An aspartate near the start of a helix is the landmark of this site on a pyrin domain-containing protein from Percomorphaceae fish: the starting nanobody's CDR3 hydrogen-bonds to it and lays a phenylalanine against it. Every structure and outcome below reflects a computed view of the interface, not a lab measurement.

Target: LGASSDSTCRIMLNRLGSEDLKTFQRFLSLRTDPISVSRLEAADRTRTVDLMVQKYHAEGAKEVTEEILRKMSYNQLAAALNKS

Starting nanobody: QVQLQESGGGLVQPGGSLRLSCAASGFTSSNVIMGWFRQAPGKEREFVAASFRTLGLTNYADSVKGRFTISTDNAKNTVYLQMNSLNSGDTAVYYCAALELFGGGLFTGPGKLYWGQGTQVTVSS

Predicted complex (target, then binder):
């Protein structure tokens, strides 16, 4: 359901700390179909979800969220490897 | 102390399948990314697949997408790599890896990276 996808997106973003949220938002602004920096400036987690749902709809927002979080998790592994 | 033990490597024909396992113990954080890397002779260790169990997300290298599947048994702290449609380019030592994260954010904060001893996978005609 659309509500289930919206809830999933909100749950995932609520798990992000403030630095993680800024990184997430930067990835949103760098997509081929982006949410602009000006719209994300000072956006909290709730506003960020609202903007994603407005632009990508519920299922699209879930897909975009998962895509970005996968990239963020890979970047964390890569950073750990570089330090070893 | 954290220990990672791989198993399931071996010799297999092209087009064949293998399933790798990595049993883990000793984590003190619930925020762990577990995964697999591989290293072929003369090459750098490369990423294969990872599972971020806190978010239920999986990542795959482009070269293995659609052929390999990572899964977990969280009760046993075990991660699996099901490898299908194997080809000679998959020949490598496969290493289990775990990144244990200790910060308040999911991706921010101190982390420790652990490695298993490796298990050899050889795909030969």

Numbering runs sequentially along each chain, with no antibody scheme. That pair is target Asp20 and binder Phe107. Nearby, CDR2 covers target Arg15, Leu69 and Arg70, while framework aromatics meet target Tyr74, Leu77 and Leu81. Each mutant is built on and compared with the incumbent, the best design so far.

## Mutant 1: Leu113→Asp

Binder Leu113, late in CDR3, rests against target Ala80 and Leu81. The thing to know about Leu113→Asp is that it weakens the predicted interaction. Aspartate keeps only Ala80, and binder Leu99 loses target Leu77 and Ala80. A charge probably suits this greasy patch poorly.

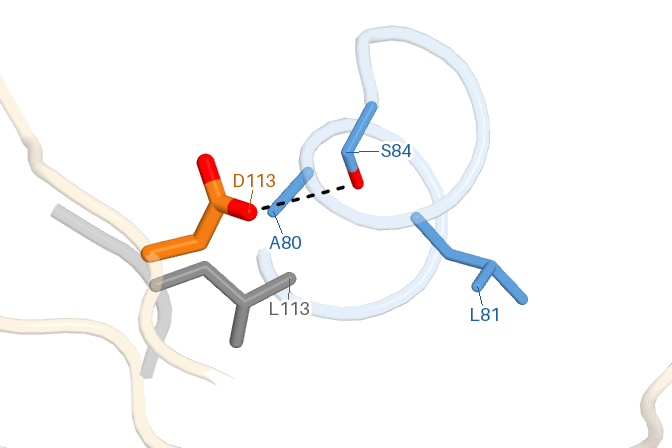
Leu113→Asp beside target Ala80, Leu81 and Ser84, with the old side chain gray, the new one orange and target residues blue. Throughout, dashed lines are the polar contacts of just the one model drawn; the text counts only contacts that most of the models share.

## Mutant 2: Asn59→Pro + Leu99→Lys

In CDR2, Asn59 hydrogen-bonds to target Ser73 and the Arg70 backbone; in CDR3, Leu99 touches target Gln76, Leu77 and Ala80. The effect on predicted binding is severely detrimental, and no reliable placement emerges. Lost hydrogen bonds or a buried charge could each be responsible.

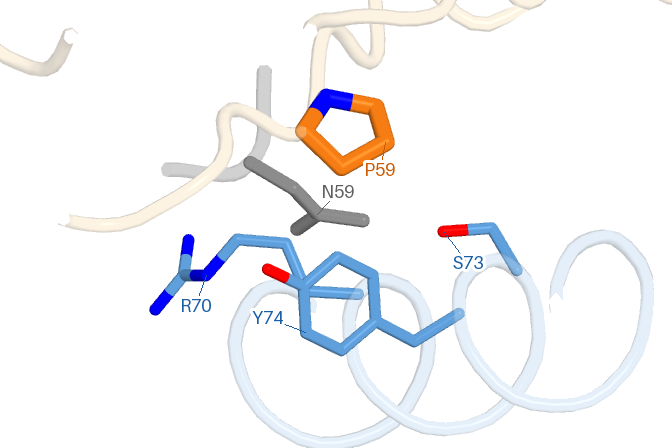
Asn59→Pro with target Arg70, Ser73 and Tyr74.

## Mutant 3: Leu99→Trp + Leu101→Thr

Both CDR3 leucines touch target Gln76, with Leu99 also covering Leu77 and Ala80. This variant is predicted to be sharply affinity-lowering. Its bound arrangement is uncertain; tryptophan may be too bulky, but the substitutions cannot be separated.

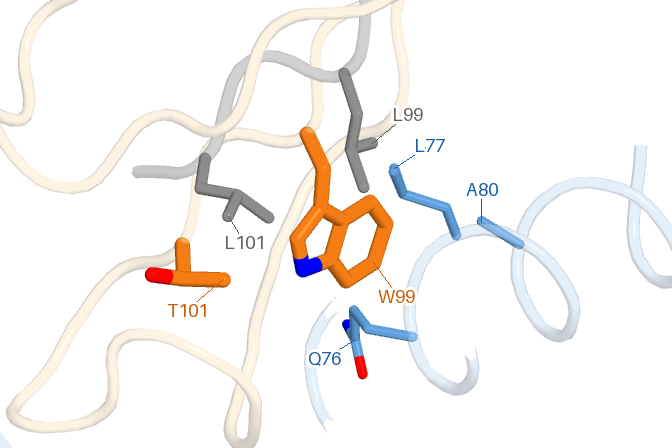
Leu99→Trp + Leu101→Thr with target Gln76, Leu77 and Ala80.

## Mutant 4: Phe107→Tyr

Binder Phe107 nestles among target Leu16, Asp20, Leu69, Met72 and Ser73. After Phe107→Tyr, the binder is expected to hold on more loosely than the incumbent. The ring keeps those neighbours, but the backbone hydrogen bond to target Gln76 goes, along with some CDR2 packing. The largely nonpolar pocket seems to accommodate a hydroxyl poorly.

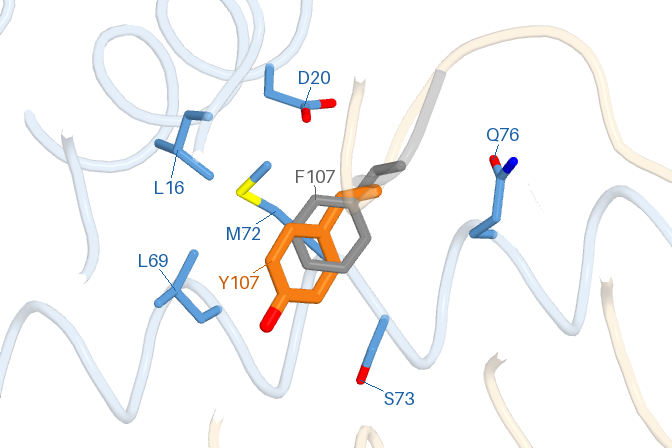
Phe107→Tyr among target Leu16, Asp20, Leu69, Met72, Ser73 and Gln76.

## Mutant 5: Leu99→Ile

Binder Leu99, spanning target Gln76, Leu77 and Ala80, becomes its isomer. In this variant, the modelled interaction is weakened. Isoleucine misses Gln76, which also loses its hydrogen bond to the binder's Phe107 backbone. Shape apparently matters here, beyond hydrophobicity.

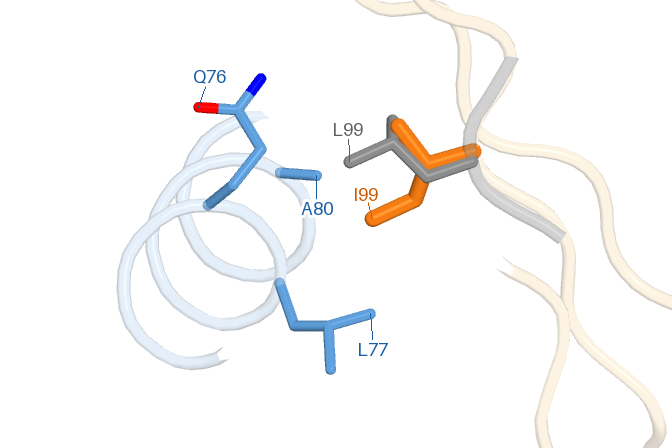
Leu99→Ile with target Gln76, Leu77 and Ala80.

## Mutant 6: Leu99→Val + Leu106→His

Binder Leu99 sits on target Gln76, Leu77 and Ala80, while CDR3's Leu106 touches target Arg15 and bonds to Asp20 through its backbone. Together, the substitutions weaken predicted binding. The complex cannot be modelled with confidence, so contacts offer no explanation.

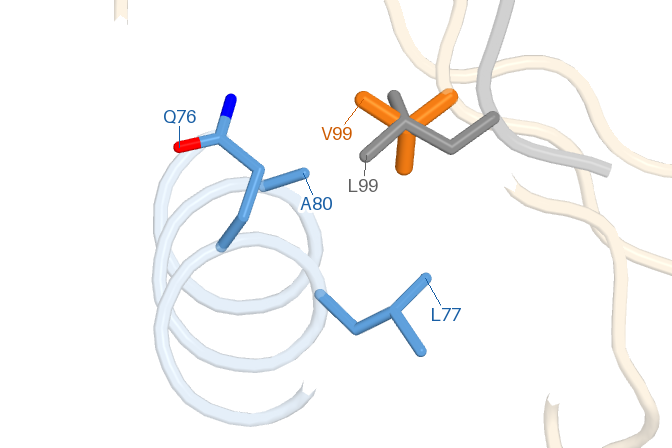
Leu99→Val with target Gln76, Leu77 and Ala80.

## Mutant 7: Gly105→Asn

Gly105 in CDR3 only grazes target Gly17 and Asp20. The computed effect on binding is favorable, and this becomes the incumbent. Asparagine lies against target Gly17, Glu19 and Asp20 and hydrogen-bonds to the backbone of Ser18, Glu19 and Asp20. It probably caps the helix, whose first turn has backbone NH groups lacking partners.

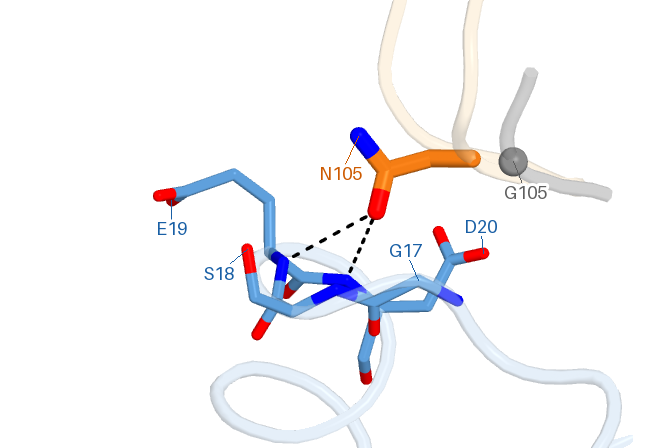
Gly105→Asn with target Gly17, Ser18, Glu19 and Asp20.

## Mutant 8: Leu113→Phe

Binder Leu113 contacts target Ala80 and Leu81. The phenylalanine variant is predicted to be affinity-preserving, and the incumbent stays. The ring touches only Ala80, while target Leu77 trades binder Phe37 for Ile33. Staying nonpolar may be why it fares better than aspartate.

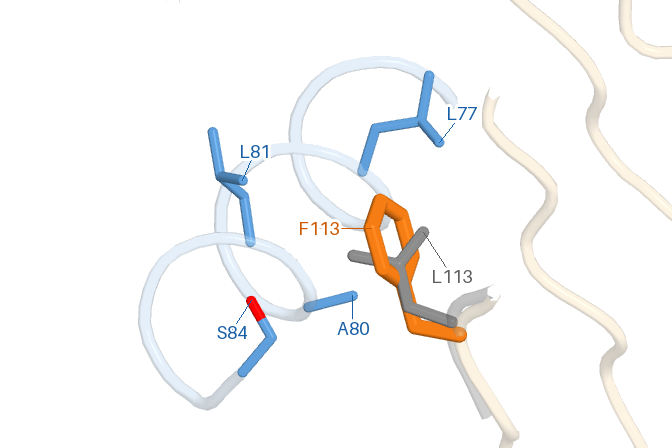
Leu113→Phe with target Leu77, Ala80, Leu81 and Ser84.

## Mutant 9: Leu57→Glu

Leu57 in CDR2 lies across target Glu66, Leu69 and Arg70. With glutamate, the binder is expected to hold on far more loosely than the incumbent. No dependable structure results, though losing nonpolar packing and putting an acid near Glu66 are plausible causes.

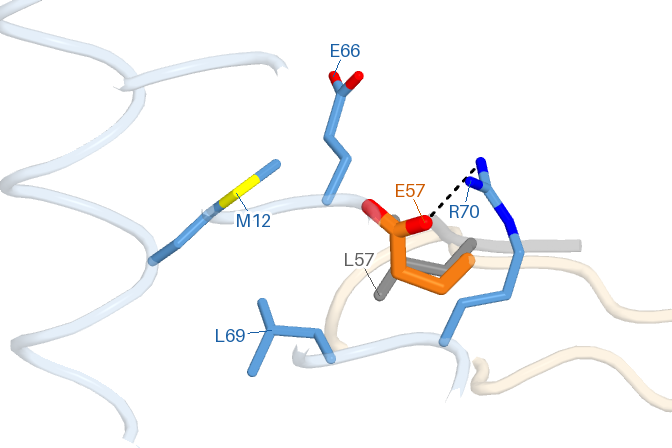
Leu57→Glu with target Met12, Glu66, Leu69 and Arg70.

## Mutant 10: Thr54→Glu + Asn105→Lys

The backbone of CDR2's Thr54 hydrogen-bonds to target Arg15, and binder Asn105 engages the start of the target helix. In this variant, the predicted interaction is weakened. Glu54 forms a salt bridge with Arg15, but Lys105 merely touches target Gly17. The lost cap may outweigh the new ion pair.

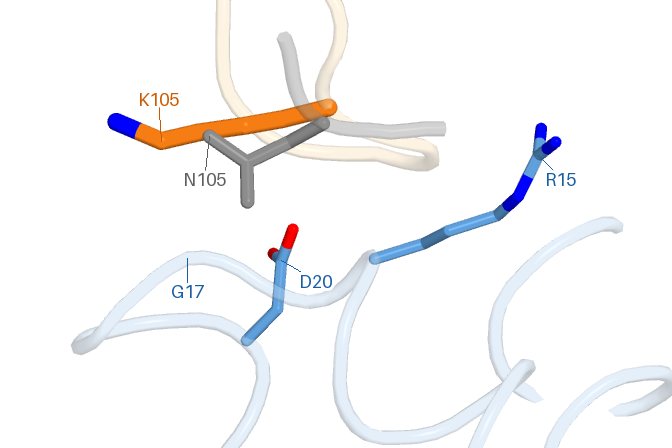
Asn105→Lys near target Arg15, Gly17 and Asp20, with the old binder overlaid on the new pose.

## Mutant 11: Leu55→Phe

Leu55 in CDR2 leans on target Arg15. The thing to know about Leu55→Phe is that it greatly strengthens the predicted interaction, so it joins Asn105 in the incumbent. Its partner is still Arg15, but CDR3 contacts shift: Gly104 gains a backbone hydrogen bond with target Gly17, and Thr108 reaches target Thr23, while some others lapse. An aromatic face may suit arginine's flat, charged tip better.

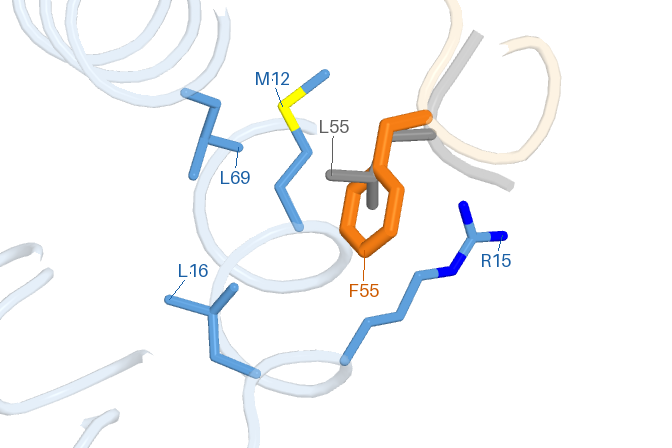
Leu55→Phe with target Met12, Arg15, Leu16 and Leu69.

## Mutant 12: Asn105→Ile

Binder Asn105 bonds to the target backbone from Ser18 to Asp20. The effect of isoleucine on modelled binding is strongly detrimental. It only brushes Asp20, and binder Gly104 loses its bond to target Gly17. This fits the capping idea, since a hydrocarbon side chain cannot accept hydrogen bonds.

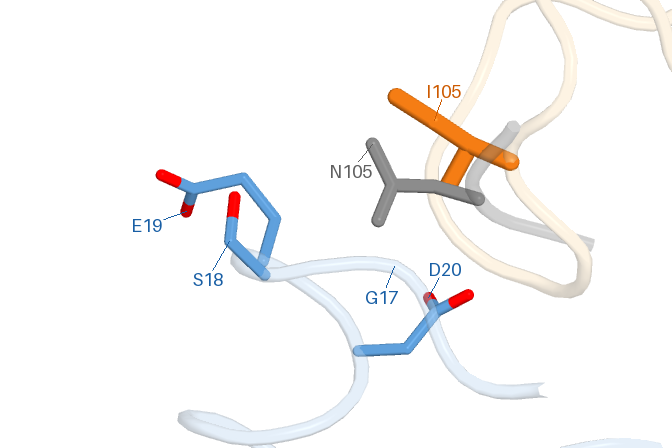
Asn105→Ile with target Gly17 through Asp20.

## Mutant 13: Leu57→Tyr

Binder Leu57 now rests on target Leu69 and Arg70. The tyrosine variant is computed to be strongly affinity-lowering. It keeps both and adds target Glu66, while binder Phe37 and Gly109 lose their links to target Leu77 and Gln76, respectively. Other hydrogen bonds appear, so contacts don't readily explain the drop.

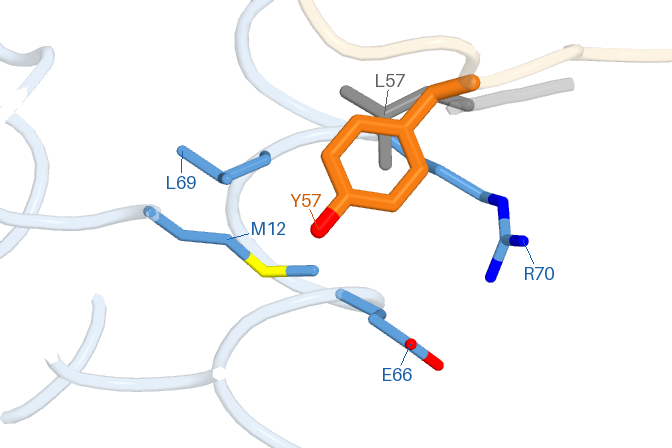
Leu57→Tyr with target Met12, Glu66, Leu69 and Arg70.

## Mutant 14: Leu106→Gln

Binder Leu106 engages target Asp20 and Gln76 through its backbone. After Leu106→Gln, the predicted grip is much looser than the incumbent's. Only the Asp20 bond remains, and binder Thr108 leaves target Thr23, despite gains elsewhere. Leucine may help shape the loop.

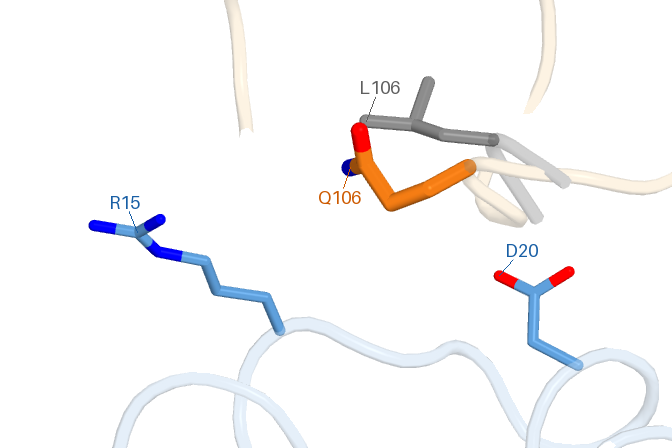
Leu106→Gln with target Arg15 and Asp20.

## Mutant 15: Phe55→Val + Asn105→Asp

Binder Phe55 lies on target Arg15, and binder Asn105 bonds to the helix start. In this variant, the modelled interaction is greatly weakened. Valine hardly reaches Arg15; aspartate keeps the capping bonds but brings negative charge close to target Asp20. Either could be costly.

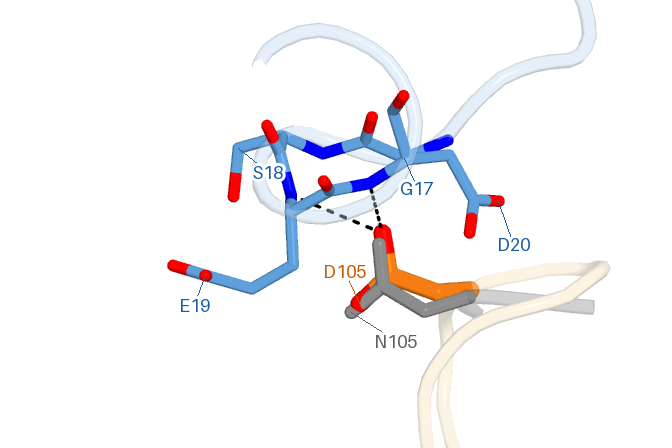
Asn105→Asp with target Gly17 through Asp20.

## Mutant 16: Phe52→Arg + Lys112→Phe

Phe52 in CDR2 skims target Ser73, and Lys112 in CDR3 has no consistent target contact. The pair strengthens the predicted interaction, and both enter the incumbent. Arg52 hydrogen-bonds to target Ser73 and Gln76, and binder Phe55 gains target Met12, while Phe112 finds no steady partner. Arginine's long polar reach is the likelier explanation, but neither substitution is tested alone.

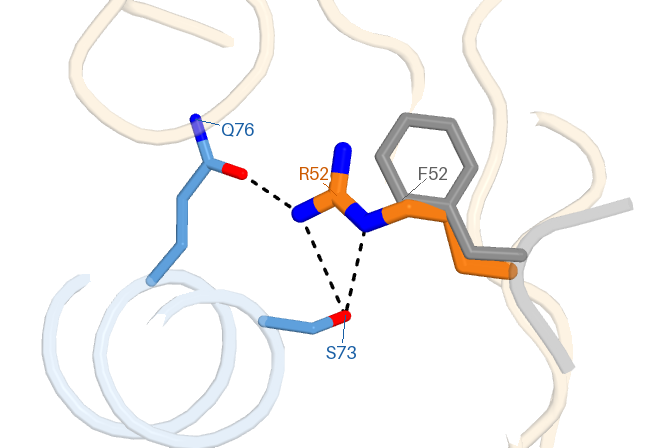
Phe52→Arg with target Ser73 and Gln76.

## Mutant 17: Leu106→Phe

In this incumbent, binder Leu106 touches target Arg15, and its backbone bonds to Asp20 and Gln76. The effect on predicted binding is detrimental. Phenylalanine retains all of these, and only binder Ile33's contact with target Leu77 disappears, leaving the cause unclear.

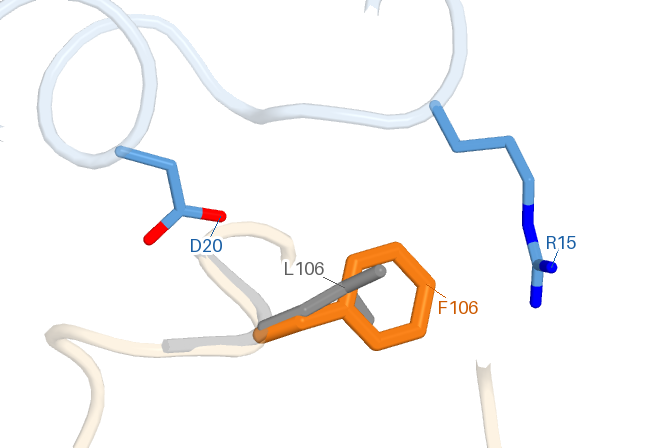
Leu106→Phe with target Arg15 and Asp20.

## Mutant 18: Leu99→Ile + Thr108→Tyr

Binder Leu99 covers target Gln76, Leu77 and Ala80; CDR3's Thr108 touches target Glu19 and Thr23 and hydrogen-bonds to Asp20. This variant is predicted to lower affinity steeply. Ile99 keeps only Leu77, Tyr108 bonds to Thr23 instead of Asp20, and Gln76 loses bonds to the CDR3 backbone. Isoleucine is unfavorable alone in an earlier background, so tyrosine's share is uncertain.

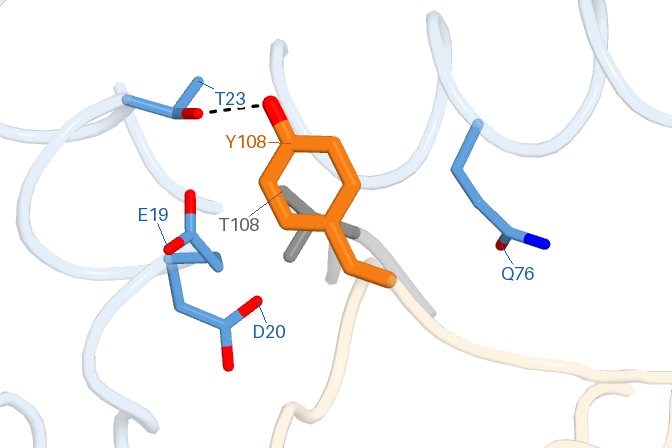
Thr108→Tyr with target Glu19, Asp20, Thr23 and Gln76.

## Mutant 19: Asn105→Tyr

Binder Asn105 hydrogen-bonds to the backbone of target Ser18, Glu19 and Asp20. After Asn105→Tyr, the binder is expected to hold on more loosely than the incumbent. Tyrosine lies along target Arg15, Leu16 and Gly17, and the neighbouring binder backbone bonds to Arg15. These contacts apparently cannot replace the cap.

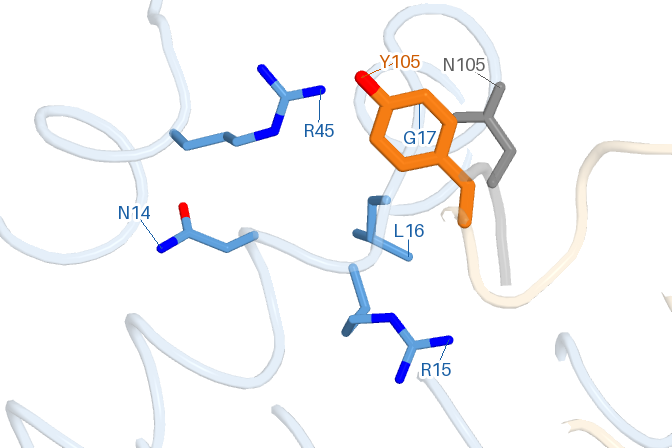
Asn105→Tyr near target Asn14, Arg15, Leu16 and Gly17, with the old binder overlaid on the new pose.

## What this target wants

The best design is mutant 16, carrying Phe52→Arg + Leu55→Phe + Gly105→Asn + Lys112→Phe. It is predicted to bind far better than the start, with a confidently modelled interface.

Its sequence: QVQLQESGGGLVQPGGSLRLSCAASGFTSSNVIMGWFRQAPGKEREFVAASRRTFGLTNYADSVKGRFTISTDNAKNTVYLQMNSLNSGDTAVYYCAALELFGGNLFTGPGFLYWGQGTQVTVSS

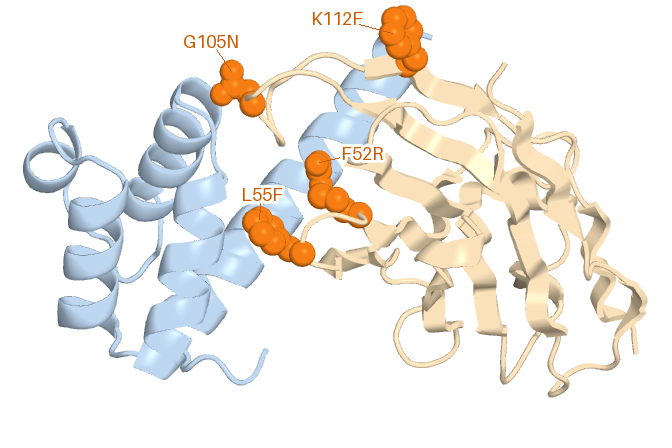
The final complex, with the target pale blue, the binder pale orange and the substituted side chains as orange spheres.

The predictions favor a CDR3 fitted closely around target Asp20: a small neutral hydrogen-bond acceptor, asparagine, at binder position 105 to cap the helix, phenylalanine at 107 in the adjoining pocket, and Leu106 and Thr108 bonding to the aspartate. In CDR2, they favor an aromatic at 55 against target Arg15 and leucine at 57 over target Leu69 and Arg70. Arginine at 52, reaching target Ser73 and Gln76, looks useful, though its evidence is shared with binder Phe112. Along target Leu77, Ala80 and Leu81, they favor leucine at binder position 99 and a nonpolar residue at 113.

They argue against charge on the nonpolar patches, a hydroxyl on the binder's 107 ring, and hydrophobic replacements for Asn105. Binder leucines 57, 99 and 106 are best left alone, since even aromatic or isomeric replacements that keep most contacts lower the predicted affinity.